Interviewer: The binder covers a patch of the bacterial transcriptional regulator MraZ where helices rich in lysine and arginine meet hydrophobic side chains, loops and strands.

The target is: MVQRGFSGSTKGLTWTAEGVMERFRGGYPATVDAKGRVKLPARLREQMESGYGREVYVCSLFPNELSIYPLAVWEVFEERLLSKSAFKPAIRKLVERVNYGQLLELDDHGRIVIPALLRTIVDMEGEVVVSGRINHLVITRRHRAAEILKDDSLSNEELEELAQLEL

The starting design, an 80-residue helical minibinder, is: RIRELLEEIMEAIEEEDFDRVEDLFIDLLDELSDDEFEEFLSSPDGGRLIEAIIFMPLTEDNEEEIRRVRRIVRRMMRRR

This is the structural model for those sequences.
């Protein structure tokens, strides 16, 4: 009854915050087949469906990755972008990039079909890693994820940069 | 000009004025040429800032993200 009276407010604020909302975390192997189908790892799928639902917005804002936003998360972000976009060229540029995304729905097995356009833009076929990034998911190529982790073994220049940050 | 905006962003972070951090960061992005914007978006630091400030706005409750943003901004100030 309480959630029905404040469903939007309760779902957006208390449903996620007071239940010690689990952030999307971890990287899990997955495969994108030739038709672009990918099954979300079970833990990430369960978090998605219990916290948000089956509707997601899939886009490529950054190189070499796809982002999967729960629709509710995307809508909050989209409203904020649009409220600023008329007078902010940088926001307009970001809106243009994310407009190549699509609203999709997880099926009963936790799968989505990545649109062919997005697969072509980021070359997303075969072995991938689906990882959590706090309030959304990211898909990266598996060998690229391994390169990123291996490259976290730092060059001298990168070590010097970290020292400057006073980590 | 970019350095001045970065300094103002650091000040806003320390004051916990996260709405101002967002506005200043958008102003910083608007100072970039089209080519500079694409390079910023493709860089690890630039992408991390866009996610942390634009997509998932900072709040007092997210100390870990605040520290990450502060660290990145300091790195950008040192490298120009």
């Amino acid at each position: 009854m309480v959630q029905r009276g404040f469903s939007g407010s309760t779902k957006g604020l208390t449903w996620t915050a007071e239940g010690v909302m689990e952030r999307f975390r971890g990287g899990y192997p997955a495969t994108v087949d030739a038709k672009g189908r990918v099954k979300l790892p079970a833990r990430l799928r369960e978090q998605m469906e219990s916290g948000y639902g089956r509707e997601v917005y899939v886009c490529s804002l950054f190189p070499n990755e796809l982002s999967i936003y729960p629709l509710a998360v995307w809508e909050v972000f989209e409203e904020r972008l649009l409220s600023k976009s008329a007078f902010k060229p940088a926001i307009r540029k970001l809106v243009e990039r994310v407009n190549y995304g699509q609203l999709l729905e997880l099926d009963d097995h936790g799968r989505i079909v990545i649109p062919a356009l997005l697969r072509t833009i980021v070359d997303m076929e075969g072995e991938v890693v689906v990882s959590g990034r706090i309030n959304h998911l990211v898909i990266t190529r598996r060998h690229r994820a391994a390169e990123i982790l291996k490259d976290d073994s730092l060059s001298n220049e990168e070590l010097e940069e970290l020292a400057q940050l006073e980590l | 000009r970019i350095r001045e905006l970065l300094e103002e962003i650091m000040e806003a972070i320390e004051e916990e004025d996260f709405d101002r951090v967002e506005d200043l960061f958008i102003d910083l992005l608007d100072e970039l040429s089209d080519d500079e914007f694409e390079e910023f978006l493709s860089s690890p630091d630039g992408g991390r800032l866009i996610e942390a400030i634009i997509f998932m706005p900072l709040t007092e409750d997210n100390e870990e993200e605040i520290r990450r943003v502060r660290r990145i901004v300091r790195r950008m100030m040192r490298r120009r």

Designer: Every structure and binding outcome here is a computer prediction, not a measurement. Each round is compared with the reference, the best design so far.

Interviewer: Take I53L+I54L, in binder helix 4. I53 has no steady contact, while I54 rests on target F77. Harmful or helpful?

Designer: Very harmful, the prediction suggests. No reliable bound arrangement emerges. Isoleucine's branching may matter for fit, but neither mutation can be blamed alone.

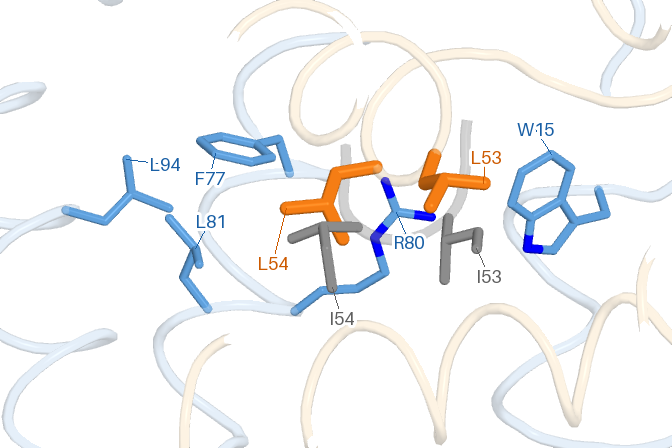
I53L+I54L near target F77, R80 and L81, with old side chains gray, new ones orange and target residues blue. Throughout, dashed lines are the polar contacts of just the one model drawn; the text counts only contacts that most of the models share.

Interviewer: In L41F+R78I, helix 3's L41 touches target L61, F62 and R97; helix 5's R78 has no steady partner. If built, would this variant beat the reference?

Designer: Probably not; it is predicted to fall short. F41 adds target L94 and I78 stays free, but the binder shifts and its F55 loses target Y69. The larger ring may displace neighboring packing.

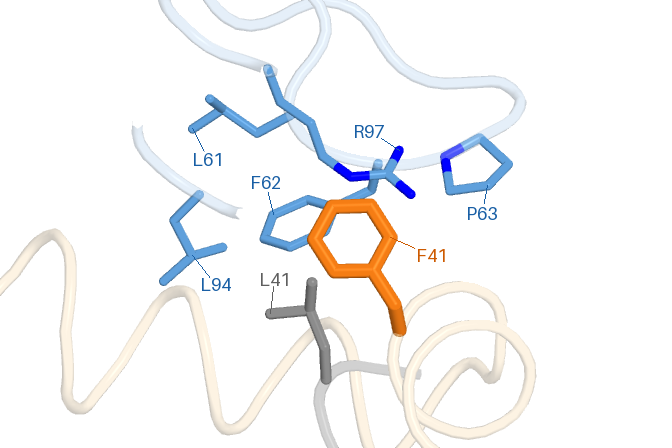
L41F among target L61, F62, L94 and R97.

Interviewer: Helix 2's D30 hydrogen-bonds to the backbone of target A90, and the binder's loop residue P57 leans on target R80. Is binding better with D30N+P57E?

Designer: No, worse, as modelled. N30 keeps the bond and E57 forms a salt bridge with R80, but the binder moves, and its D23 and D27 lose bridges to target K84 and K88. Those losses may outweigh the gains.

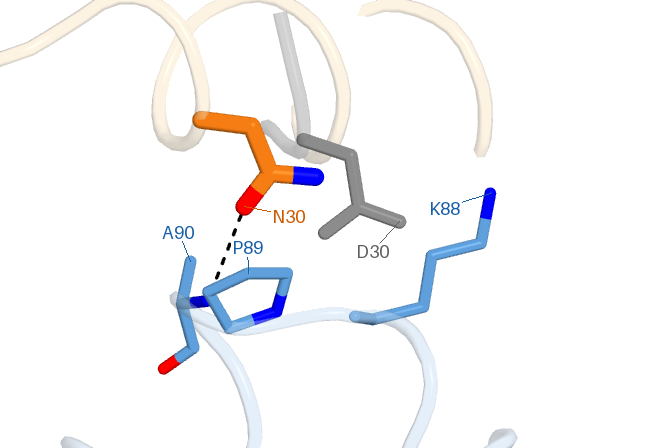
D30N beside target K88, P89 and A90.

Interviewer: Helix 3's S42 grazes target P63, and helix 4's F55 lies against target L61, F62, Y69 and F77. Does S42A+F55L hurt or help?

Designer: It is predicted to help, and becomes the reference. A42 settles against P63. With the binder repositioned, L55 touches target F77 and L81 and makes a backbone hydrogen bond to target R80. Alanine plausibly suits the nonpolar proline, and leucine may seat more easily, though their contributions are inseparable.

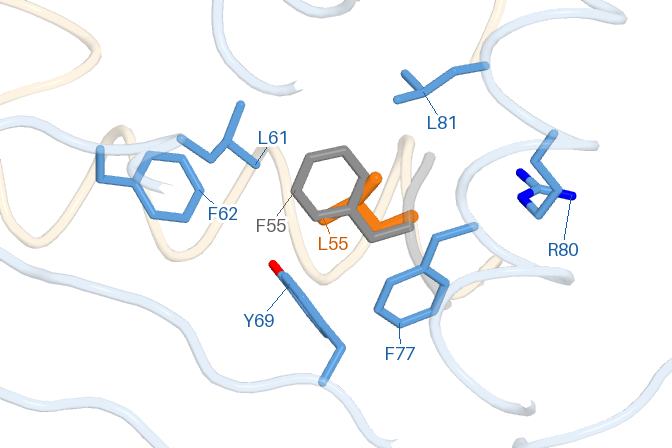
F55L among target F62, Y69, F77, R80 and L81.

Interviewer: Helix 2's E22 bridges to target R80 and K84, and helix 5's R75 touches target E158. Would an E22N+R75E variant outdo the reference?

Designer: Probably not; expect weaker binding. N22 has just a hydrogen bond to K84, and E75 only brushes target L154. Losing the bridges could explain it, as could placing an acid near E158.

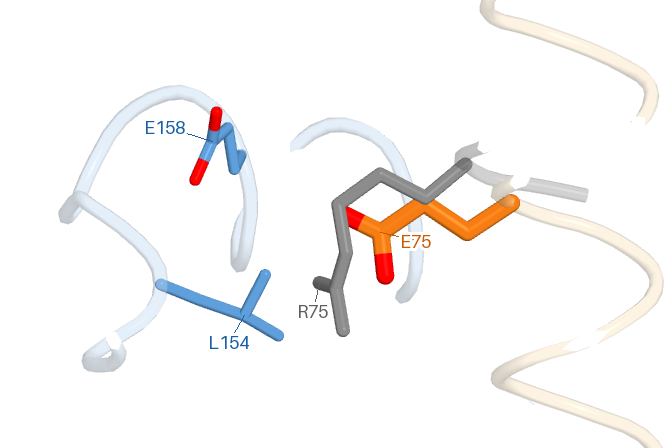
R75E near target L154 and E158.

Interviewer: Binder D30 touches target P89 and bonds to A90's backbone; loop residue M56 skims target R80, I134 and N135. Does D30E+M56E improve binding?

Designer: Yes, by prediction, and both carry forward. E30 keeps the bond and packs against both P89 and A90. E56 meets target K11 and F77 and hydrogen-bonds to N135. Longer reach at 30, a polar partner at 56, or both may be responsible.

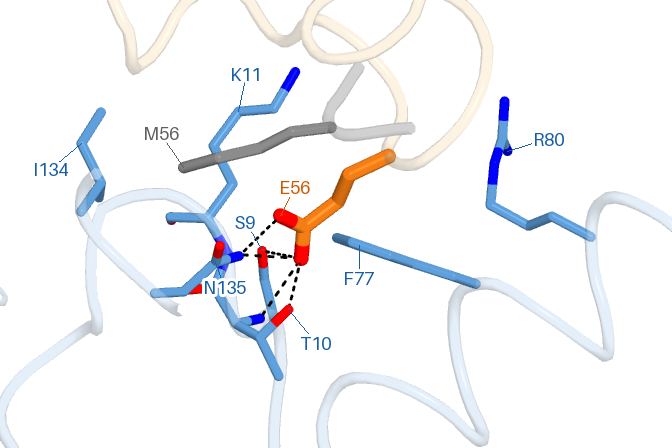
M56E near target K11, F77 and N135.

Interviewer: The binder's loop residue N62 hardly reaches target K11, and its R75 now lacks a steady partner. Is N62W+R75F harmful or helpful?

Designer: Harmful, the calculation says. W62 finds target F6 and F75 finds target E158, but binder I53 loses its backbone bond to target R80. These peripheral rings may pull the binder out of position.

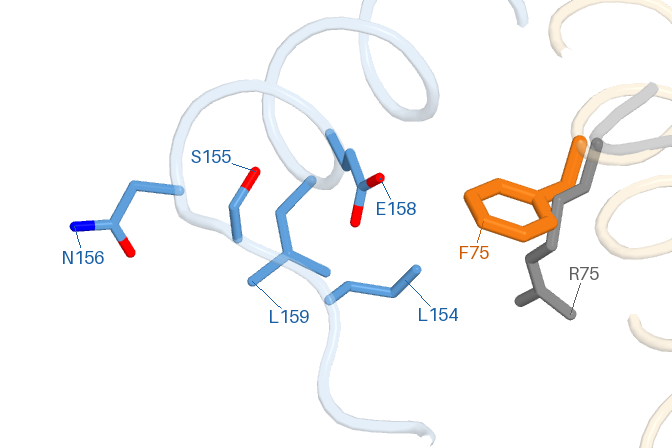
R75F near target L154, E158 and L159.

Interviewer: Now L41F alone. Binder L41 nestles among target F62, P63, L94 and R97. If made, would it beat the reference?

Designer: Probably not; it is predicted to fall far short, with no dependable placement. Both rounds with phenylalanine here fare poorly, suggesting a hollow too tight for the ring.

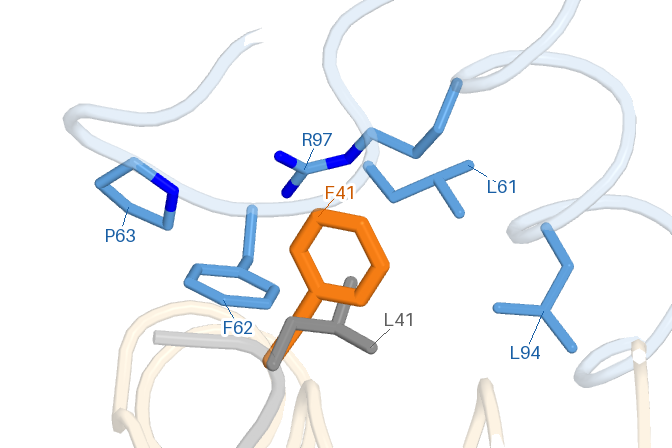
L41F among target F62, P63, L94 and R97.

Interviewer: Helix 2's I26 contacts target K88 and I91. Is binding better with I26L?

Designer: No, it is computed to be worse. L26 keeps both partners, although binder L55 loses target L61. A subtle difference in shape may matter; the local contacts don't explain it.

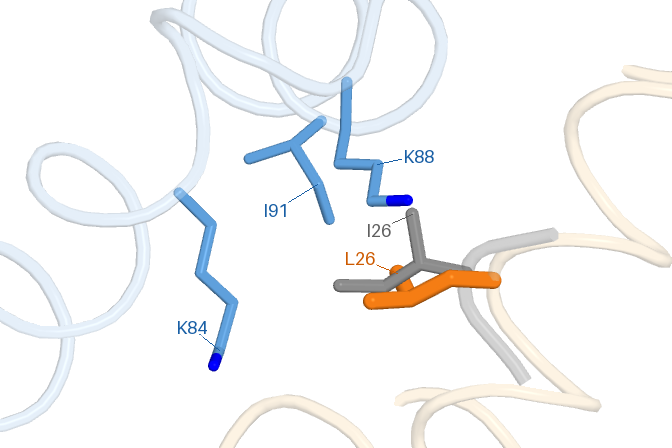
I26L beside target K84, K88 and I91.

Interviewer: Helix 3's E38 forms a salt bridge with target R97, while helix 5's R74 has no lasting contact. Does E38Q+R74Q help or harm?

Designer: It harms predicted binding. Q38 scarcely reaches R97, Q74 stays free, and binder L41 slips off target L94. The charge pair probably helps hold this helix in place, though E38Q isn't isolated.

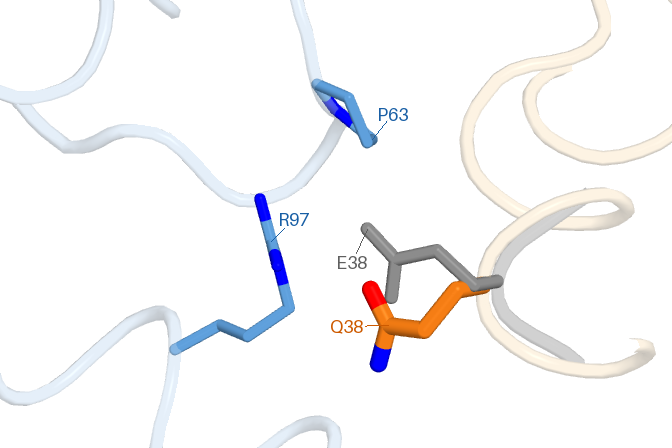
E38Q near target P63 and R97.

Interviewer: In helix 4, R48 has no steady partner. E51 touches target F62, bridges to R133 and hydrogen-bonds to H136, but lies near the target's acidic E65. Would R48N+E51G, once built, surpass the reference?

Designer: Probably not; it is expected to trail. N48 merely grazes target D152, and G51 holds nothing. Any relief from repulsion seems outweighed by lost contacts, and glycine may also loosen the helix.

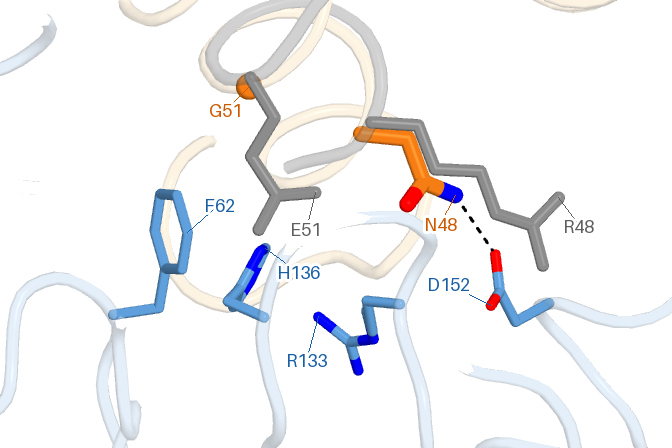
R48N+E51G near target F62, R133, H136 and D152.

Interviewer: Binder A42 sits against target P63. Does A42F bind better?

Designer: No, far worse in the prediction, which finds no convincing complex. There is probably room for serine or alanine beside that proline, but not for a ring.

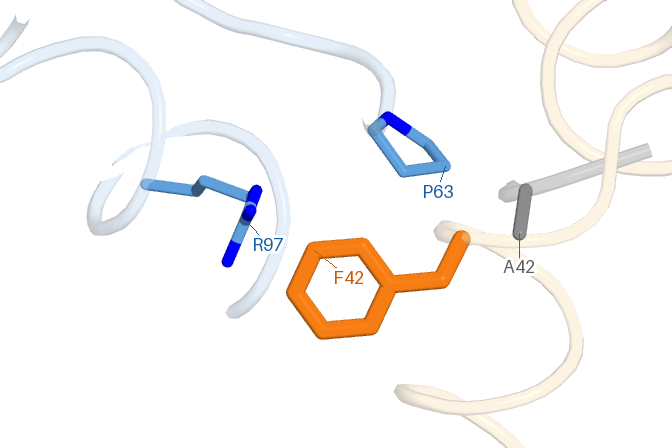
A42F beside target P63 and R97.

Interviewer: Helix 4's G47 just brushes target F62. Is G47R harmful or helpful?

Designer: Helpful, as modelled, so it joins the reference. R47 lies against F62 and forms a salt bridge with target E65. Its long chain and charged tip appear to repay the cost of approaching the target's positive R133.

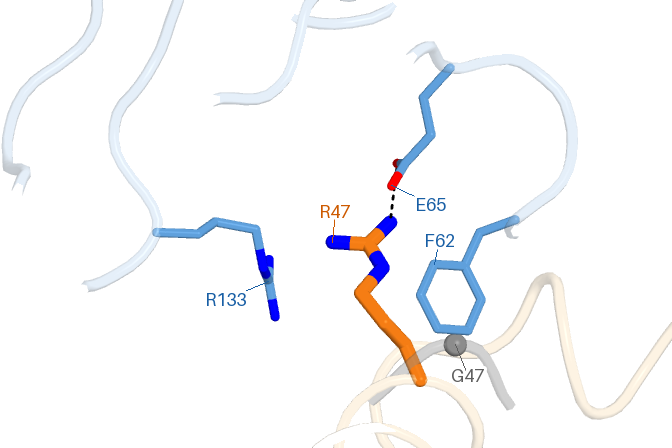
G47R near target F62, E65 and R133.

Interviewer: Helix 3's D34 pairs with target K93. Supposing D34E were built, would it beat the reference?

Designer: Probably not; they are predicted to be about even, so D34 stays. E34 keeps the salt bridge despite a shift, suggesting that the flexible lysine accommodates either acid.

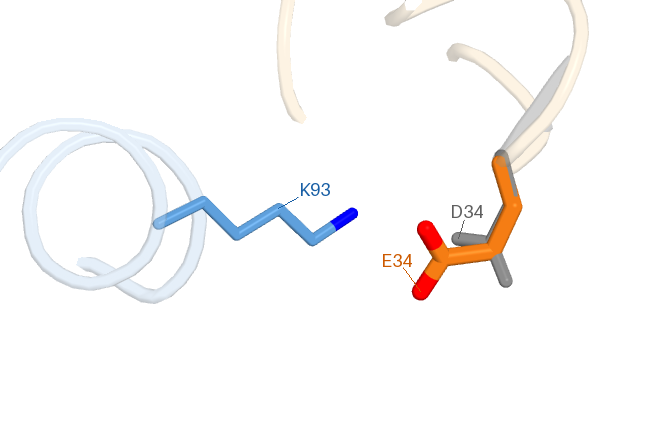
D34E beside target K93.

Interviewer: Binder I26 now touches target K84, K88 and I91, while the binder's loop residue T59 has no steady contact. Is binding better with I26F+T59V?

Designer: No, much worse, by prediction. F26 keeps those partners and V59 stays free, but the binder shifts: its A42, I54 and L55 lose target P63, I91 and L81, respectively. Extra bulk at 26 may pry the surfaces apart, though T59V could contribute.

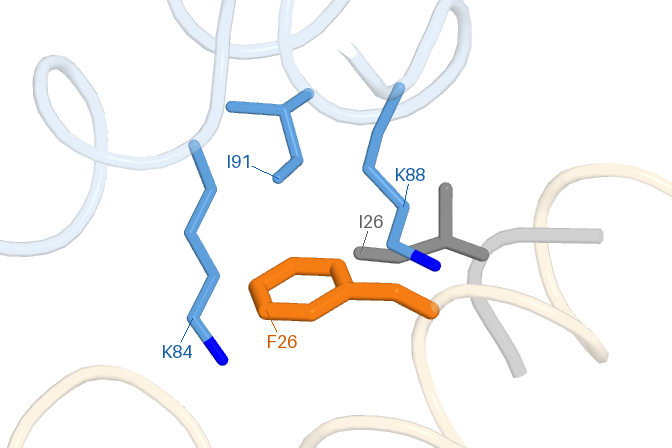
I26F beside target K84, K88 and I91.

Interviewer: Binder I53 and L55 both make backbone hydrogen bonds to target R80, and L55 also touches target L61, F77 and L81. Does I53V+L55I hurt or help?

Designer: It is expected to hurt. Both bonds disappear, V53 only skims R80, and I55 trades L81 for target F62. The altered side-chain shapes may leave the end of helix 4 poorly aligned with the arginine.

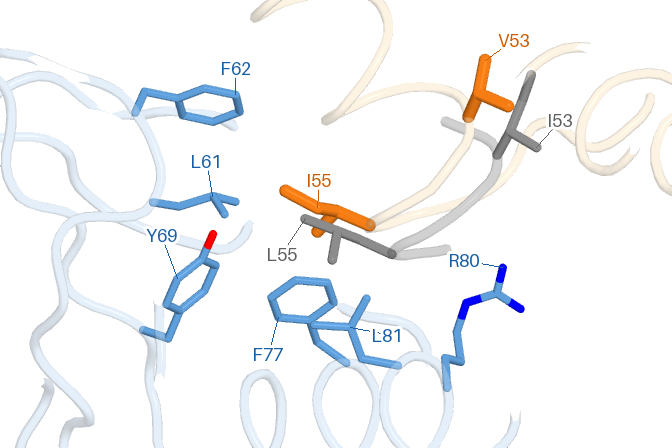
I53V+L55I near target F62, F77, R80 and L81.

Interviewer: Which design comes out best overall?

Designer: The one carrying D30E+S42A+G47R+F55L+M56E. It is predicted to bind far better than the start, with a confidently modelled interface.

Its sequence is: RIRELLEEIMEAIEEEDFDRVEDLFIDLLEELSDDEFEEFLASPDGRRLIEAIILEPLTEDNEEEIRRVRRIVRRMMRRR

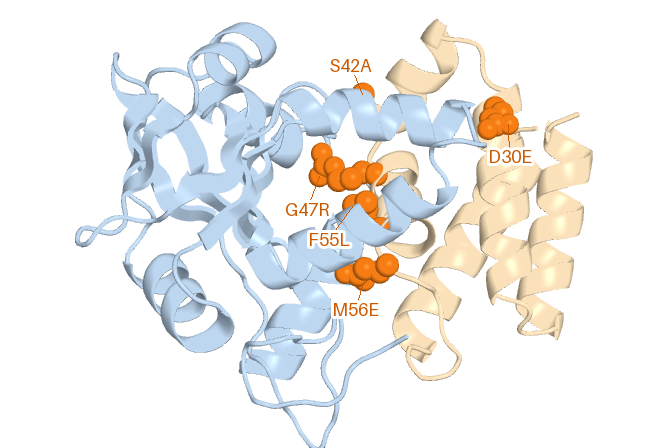
The whole final complex, with the target pale blue, the binder pale orange and side chains that differ from the start as orange spheres.

Interviewer: So what does this target want from a binder?

Designer: The predictions favor closely fitted aliphatic side chains at the center: isoleucine at 26 against target K84, K88 and I91; leucine at 41 among target F62, P63, L94 and R97; alanine at 42 on target P63; and leucine at 55 against target L61, F77 and L81. They also favor keeping binder I53 and I54, which join L55 in backbone bonds to target R80.

Around that center, they favor acids at binder positions 22, 34, 38 and 51, facing target R80, K93, R97 and R133, respectively, with either acid serving at 34. Arginine at 47 suits target F62 and E65. Glutamates at 30 and 56, favored as a pair, hydrogen-bond to the target's A90 backbone and N135.

They disfavor phenylalanine at 41 and 42 and even the modest change to leucine at 26. Paired mutations also warn, less directly, against phenylalanine at 26, aromatics at 62 and 75, reshuffled branching at 53 to 55, and removing the interface acids. A new contact seems worthwhile mainly when the rest of the binder stays well seated.